Minibinder variants against a DUF2283 domain-containing protein

A tyrosine stands out on the strands of the target, a DUF2283 domain-containing protein from Bacteroidota, sharing that surface with nonpolar and acidic side chains. An 89-residue minibinder faces it with its first and third helices. Every structure and outcome here is computed by a predictive model, not measured.

Target: MKVKYDREVDILYIRLTDKAIDESNEDYPGTIIDYDTDGMVVGIEVMNASKRMAKPDSVELEIA

Starting binder: SLASTLLAIDEVARPIKRKARAGEEVSESDIRNGAKAIASIINEAKGDSKEDLIEFLIFRINVRDSIKNPESVIEALNKLLAQAVELLQ

Modelled complex:
């Protein structure tokens, strides 16, 4: 999983898998979801990230 | 909105990506027409500097669009953006 936050355009990008993107759609307001040919989510682009989360430049991974 | 701007750019790029992926020749007119459309979309975008949006589009090509695509697709996308940038100057 790869995460990038672009401060200039305020977009958080999350890459879940290394599969090619087939189609993209704004399935939730301000959020583009990238799908593979099987309809599985491979990436998520969050617009206005600083207004939707407290620390868009910080990631915490908790493994239970 | 920025999301609609990015999706509009994706719609312009899609037929060119399809040609390049299929091994078909992407003509200079394909690139020129796509670049004009992309430049128009960027010019009409509100709220972000054109330079910042262009830098993000470069990121998208290298990180998002490059995955499991042949080099010909990446080359076509780079040509599209480069010519769109030239039209914006």
């Amino acid at each position: 999983m790869k995460v990038k936050y672009d401060r200039e355009v305020d977009i958080l990008y999350i890459r879940l898998t290394d599969k090619a993107i087939d189609e993209s759609n704004e399935d939730y307001p301000g959020t583009i979801i990238d799908y593979d040919t099987d309809g599985m989510v491979v990436g998520i682009e969050v617009m206005n990230a600083s207004k939707r989360m407290a620390k868009p430049d910080s990631v915490e991974l908790e493994i239970a | 909105s920025l999301a609609s701007t990015l999706l509009a750019i994706d719609e312009v790029a899609r037929p060119i990506k399809r040609k390049a992926r299929a091994g078909e020749e992407v003509s200079e007119s394909d690139i020129r027409n796509g670049a004009k459309a992309i430049a128009s979309i960027i010019n009409e975008a509100k709220g972000d500097s054109k330079e910042d949006l262009i830098e993000f589009l470069i990121f998208r090509i290298n990180v998002r669009d490059s995955i499991k695509n042949p080099e010909s697709v990446i080359e076509a996308l780079n040509k599209l953006l480069a010519q769109a940038v030239e039209l914006l100057q």

Trial 1 is D52Y. Binder Asp52, in helix 3, rests against the similarly charged target Glu8. Taken on its own, the replacement appears to favor predicted binding, and it is carried forward. Tyr52 lies against target Val9 and hydrogen-bonds to its backbone. Trading charge repulsion for these contacts probably outweighs losses elsewhere, including the hydrogen bond from binder Arg64 to target Ser24.

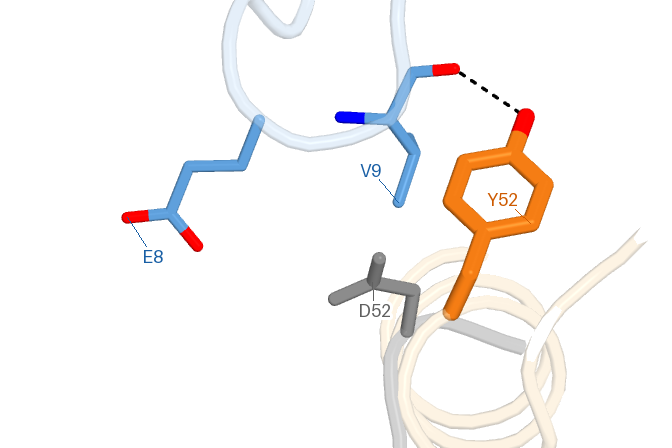
D52Y near target Glu8 and Val9, with the old binder laid onto the new pose, the old side chain gray, the new one orange and target residues blue. Only one of the repeated predictions is pictured each time, with dashes for its possible hydrogen bonds; the text counts only contacts that most of the models share.

Trial 2 is F56W+R60L, both in helix 3. Binder Phe56 covers target Val9, Ile11 and Met47, and binder Arg60 forms a salt bridge with target Glu45. For binding to the target, the pair is predicted to be very harmful. No reliable pose emerges. Extra bulk or the missing charge could be responsible, and the trial cannot separate them.

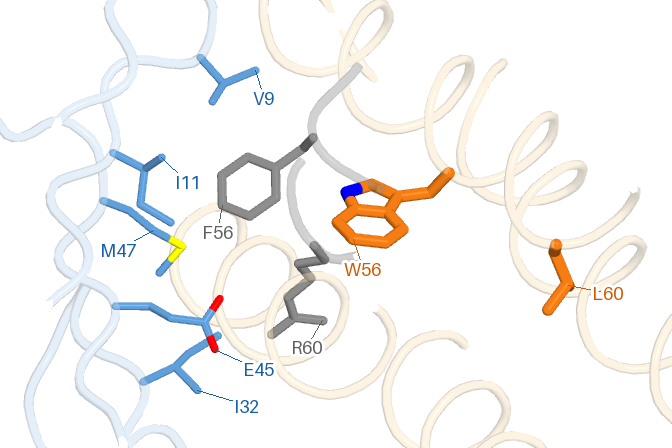
F56W+R60L laid onto the earlier pose, near target Val9, Ile11, Glu45 and Met47.

Trial 3 is D48F. Binder Asp48 sits in a loop without lasting target contact. The variant is expected to lose much of its affinity. Phe48 also makes no consistent contact, while binder Arg64 regains its hydrogen bond to target Ser24 and loses its backbone hydrogen bond to target Arg15. These shifts do not readily explain so large a drop.

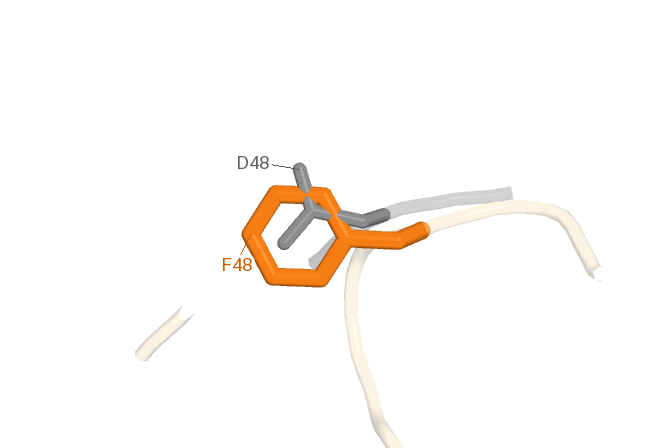
D48F, with no target residue close enough to be drawn.

Trial 4 is K17I+F56H. Binder Lys17, in helix 1, grazes target Ile21, and binder Phe56 contacts target Val9, Ile11 and Met47. Per the model, the pair probably impairs recognition of the target. Ile17 has no steady partner, His56 keeps Ile11 and Met47 but loses Val9, and binder Arg14 settles against target Glu23. A polar ring may suit this nonpolar patch poorly, though either replacement could be at fault.

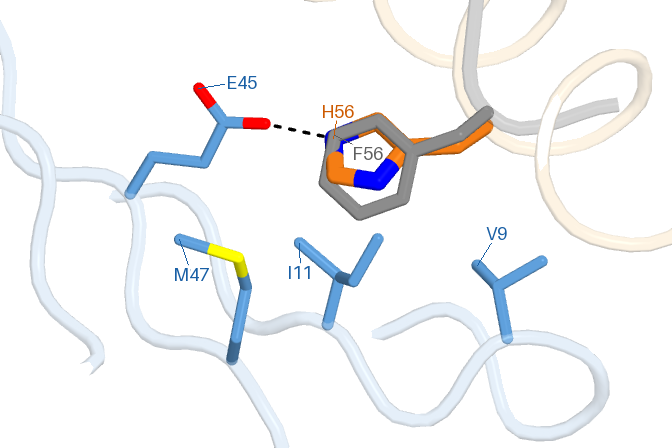
F56H near target Val9, Ile11, Glu45 and Met47.

Trial 5 is E55V. Binder Glu55, in helix 3, lies near the negative charge of target Glu8. The replacement yields a binder predicted to grip far less firmly than the best design so far. The model cannot place it with confidence. Removing a repulsion might have helped, so the contacts leave this unexplained.

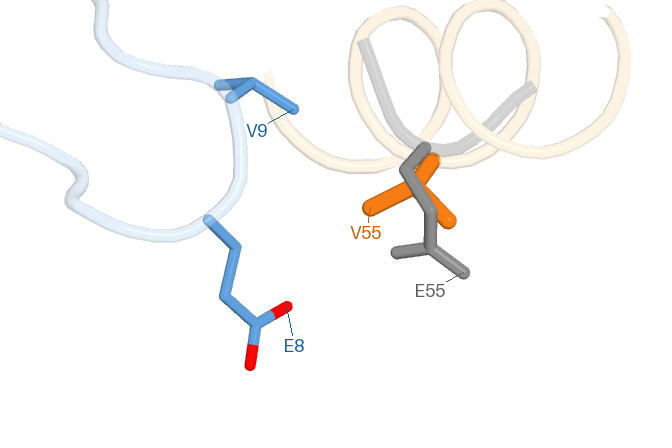
E55V laid onto the earlier pose, near target Glu8 and Val9.

Trial 6 is R64S. Binder Arg64, in helix 3, lies against target Tyr13 and Ile21, makes a backbone hydrogen bond to target Arg15, and forms salt bridges with target Asp34 and Glu45. By prediction, the variant should bind far less tightly than the best design so far. Its pose is uncertain, probably because short, neutral serine cannot engage the acidic pair.

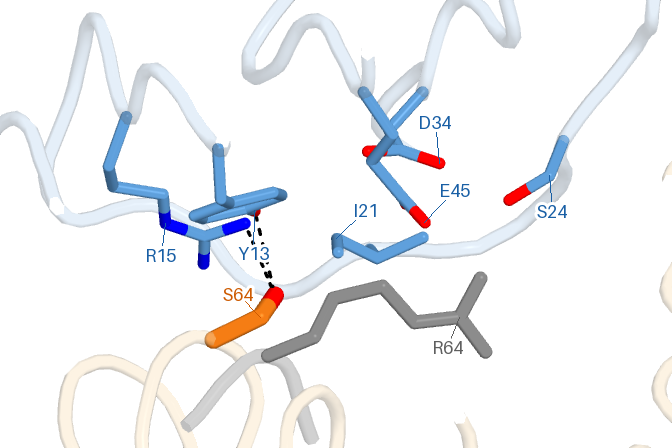
R64S near target Tyr13, Arg15, Ile21, Asp34 and Glu45.

Trial 7 is R64Y, replacing the same arginine beside target Tyr13, Asp34 and Glu45. On its own, it appears to disfavor modelled binding strongly. Again there is no dependable pose. Tyrosine offers bulk and a hydrogen-bonding group, which suggests that arginine's charge and flexible reach matter more than size.

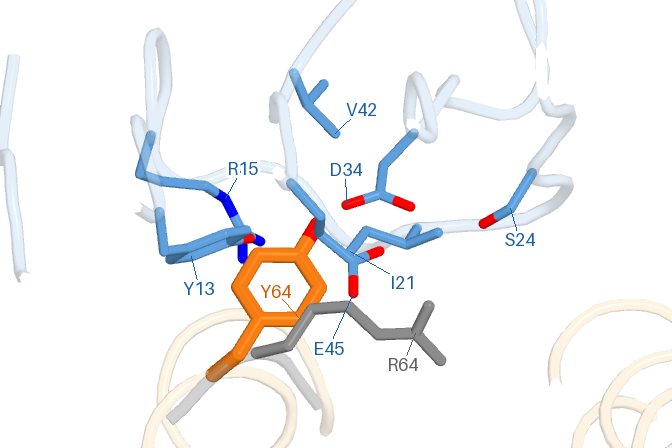
R64Y laid onto the earlier pose, near target Tyr13, Arg15, Ile21, Asp34 and Glu45.

Trial 8 is F59M. Binder Phe59, in helix 3, spans target Asp6, Val9, Ile11 and Tyr13. For predicted binding, the replacement is very harmful. The complex has no well-defined arrangement. A flat, rigid ring probably covers this surface in a way that flexible methionine cannot.

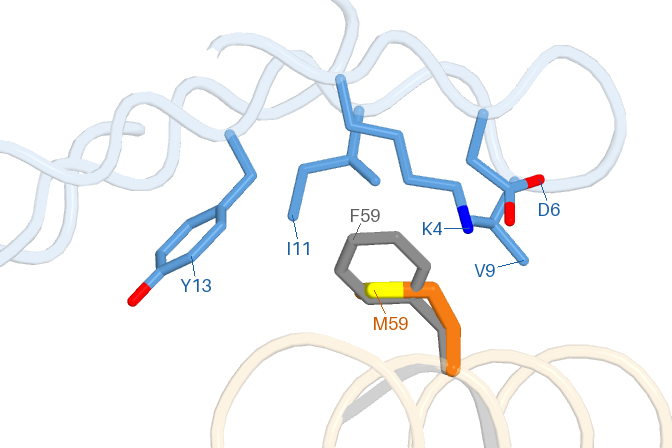
F59M near target Lys4, Asp6, Val9, Ile11 and Tyr13.

Trial 9 is F56V, replacing the binder ring that touches target Val9, Ile11 and Met47. The variant is expected to gain a great deal of affinity, and F56V joins D52Y in the best design so far. Val56 keeps Val9 and Ile11, while binder Leu6 regains contact with Met47. Binder Arg64 now also presses against target Glu45, and binder Glu55 is no longer close to target Glu8. A compact nonpolar side chain may let both helices seat better.

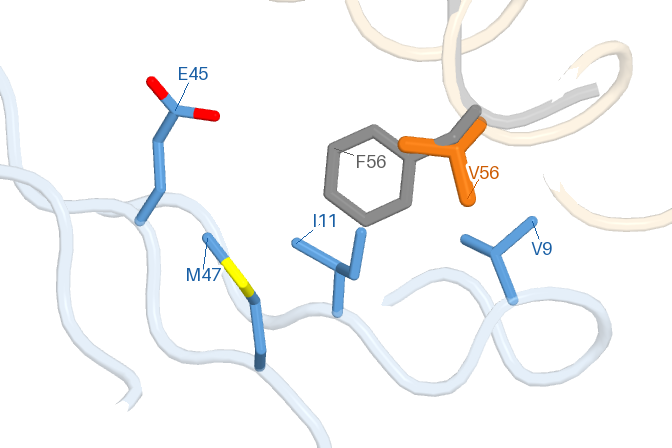
F56V near target Val9, Ile11, Glu45 and Met47.

Trial 10 is R60M. Binder Arg60 pairs with target Glu45. Per the model, the replacement probably impairs recognition severely. No trustworthy pose remains. Methionine is long but uncharged, so loss of the salt bridge is the likely cause, and it may also have contributed in trial 2.

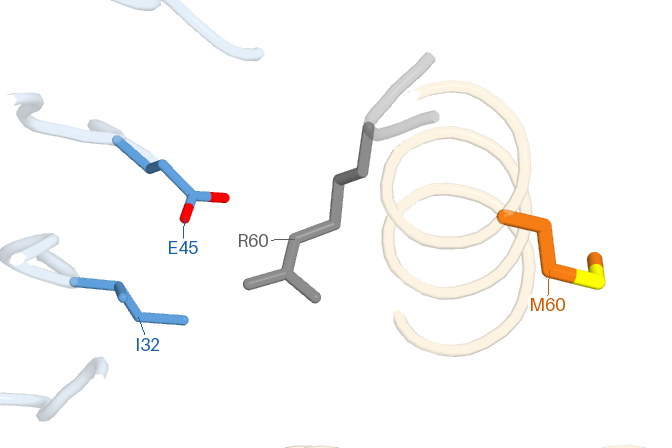
R60M laid onto the earlier pose, near target Ile32 and Glu45.

Trial 11 is L7M. Binder Leu7, in helix 1, nestles against target Ser24, Asn25, Glu26 and Ile32. The resulting binder is computed to grip less firmly than the best design so far. Met7 keeps these partners except Glu26, and binder Glu55 is again near target Glu8. Branched leucine may fill this spot more snugly.

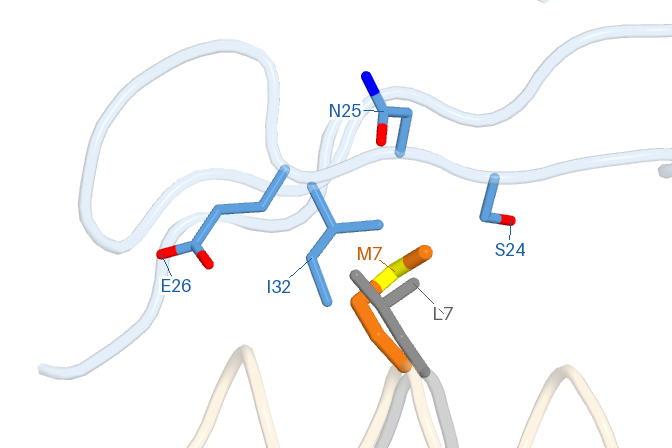
L7M near target Ser24, Asn25, Glu26 and Ile32.

Trial 12 is R14K+K68G. Binder Arg14, in helix 1, only brushes target Asp22 and Glu23, while binder Lys68, in a loop, leans on target Asp18, Lys19 and Ala20. In the model, the variant should bind more tightly than the best design so far, and both replacements are kept. Lys14 forms a salt bridge with Glu23, although binder Glu11 now lies near that same acid. Gly68 hardly meets the target, and binder Ile67 gains a backbone hydrogen bond to target Arg15. The new charge pair or a more pliable loop could explain the gain, but neither is tested alone.

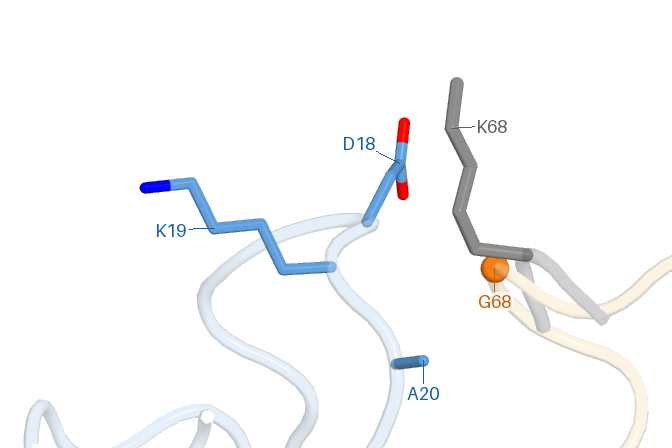
K68G near target Asp18, Lys19 and Ala20.

Trial 13 is N69D. Binder Asn69, a loop residue, makes glancing contact with target Ala20. Taken alone, the replacement appears to disfavor predicted binding greatly. Asp69 sits against Ala20, but binder Val63 loses target Lys4, and binder Arg64 loses target Tyr13 and its backbone hydrogen bond to target Arg15. A negative charge near this acid-rich stretch of the target may displace the end of helix 3.

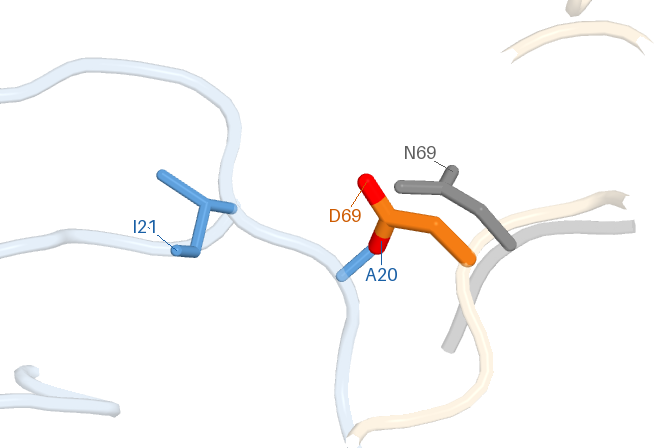
N69D near target Ala20 and Ile21.

Trial 14 is V56Y. Binder Val56 touches target Val9 and Ile11. For binding to the target, the replacement is predicted to be harmful. Tyr56 contacts target Ile11 and Met47 and hydrogen-bonds to target Glu45. However, binder Ala3 loses Met47, binder Leu7 loses target Ile32, and binder Arg64 loses its hydrogen bond to target Ser24. The ring may prop helix 1 away, consistent with valine also outranking phenylalanine here.

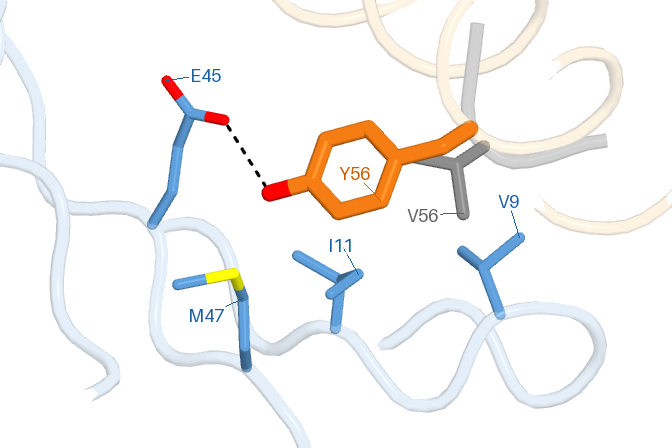
V56Y near target Val9, Ile11, Glu45 and Met47.

Trial 15 is R64P. Binder Arg64 here engages target Tyr13, Arg15, Ile21, Ser24, Asp34 and Glu45. The variant is expected to suffer a large loss of affinity. The model finds no convincing pose. Like serine and tyrosine, proline lacks the charge that this position seems to need, and it may also distort the helix.

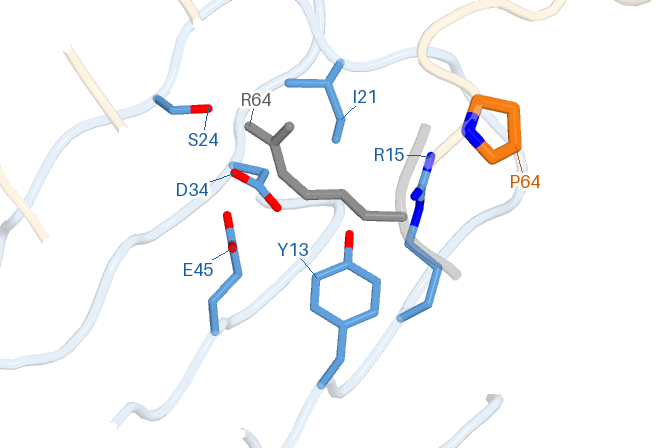
R64P laid onto the earlier pose, near target Tyr13, Arg15, Ile21, Ser24, Asp34 and Glu45.

Trial 16 is A3G. Binder Ala3, in helix 1, tucks against target Glu26, Ile32 and Met47. Per the model, the replacement probably leaves recognition intact, and the best design so far keeps alanine. Gly3 only skims the same residues, suggesting that the methyl group contributes little.

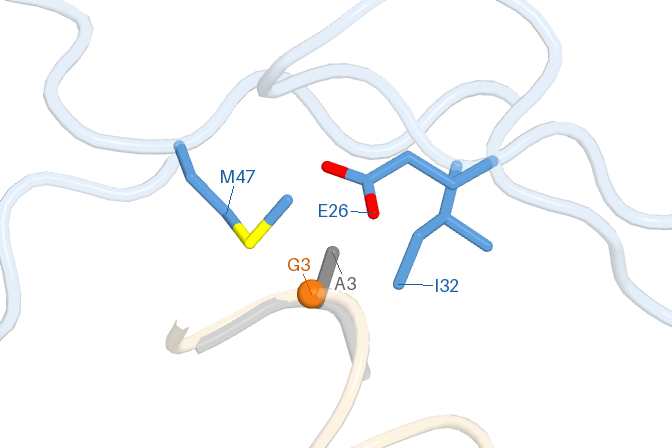
A3G near target Glu26, Ile32 and Met47.

The best design overall is R14K+D52Y+F56V+K68G, which ranks far above the start in predicted binding.

Final binder: SLASTLLAIDEVAKPIKRKARAGEEVSESDIRNGAKAIASIINEAKGDSKEYLIEVLIFRINVRDSIGNPESVIEALNKLLAQAVELLQ

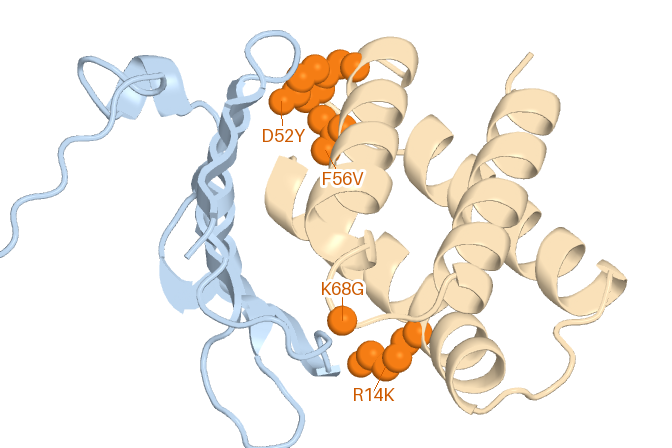
The whole final complex, with the target pale blue, the binder pale orange and side chains that differ from the start as orange spheres.

The predictions favor a binder whose helix 3 meets the target's acids with positive charge: Arg64 against target Asp34 and Glu45, and Arg60 against target Glu45. Over target Val9, Ile11 and Tyr13, they favor an aromatic ring at binder position 59 beside a compact valine at 56, with tyrosine at 52 reaching the backbone of target Val9. On helix 1, leucine at position 7 suits the surface around target Ile32, while position 3 accepts alanine or glycine. Binder Lys14, facing target Glu23, and binder Gly68 are favored as a pair.

The predictions argue against neutral residues at binder positions 60 and 64, rings at 56, methionine at 7 or 59, and aspartate at 69. They also favor keeping binder Asp48 and Glu55, where the nonpolar replacements tried fare badly even though neither original residue makes an obviously helpful target contact.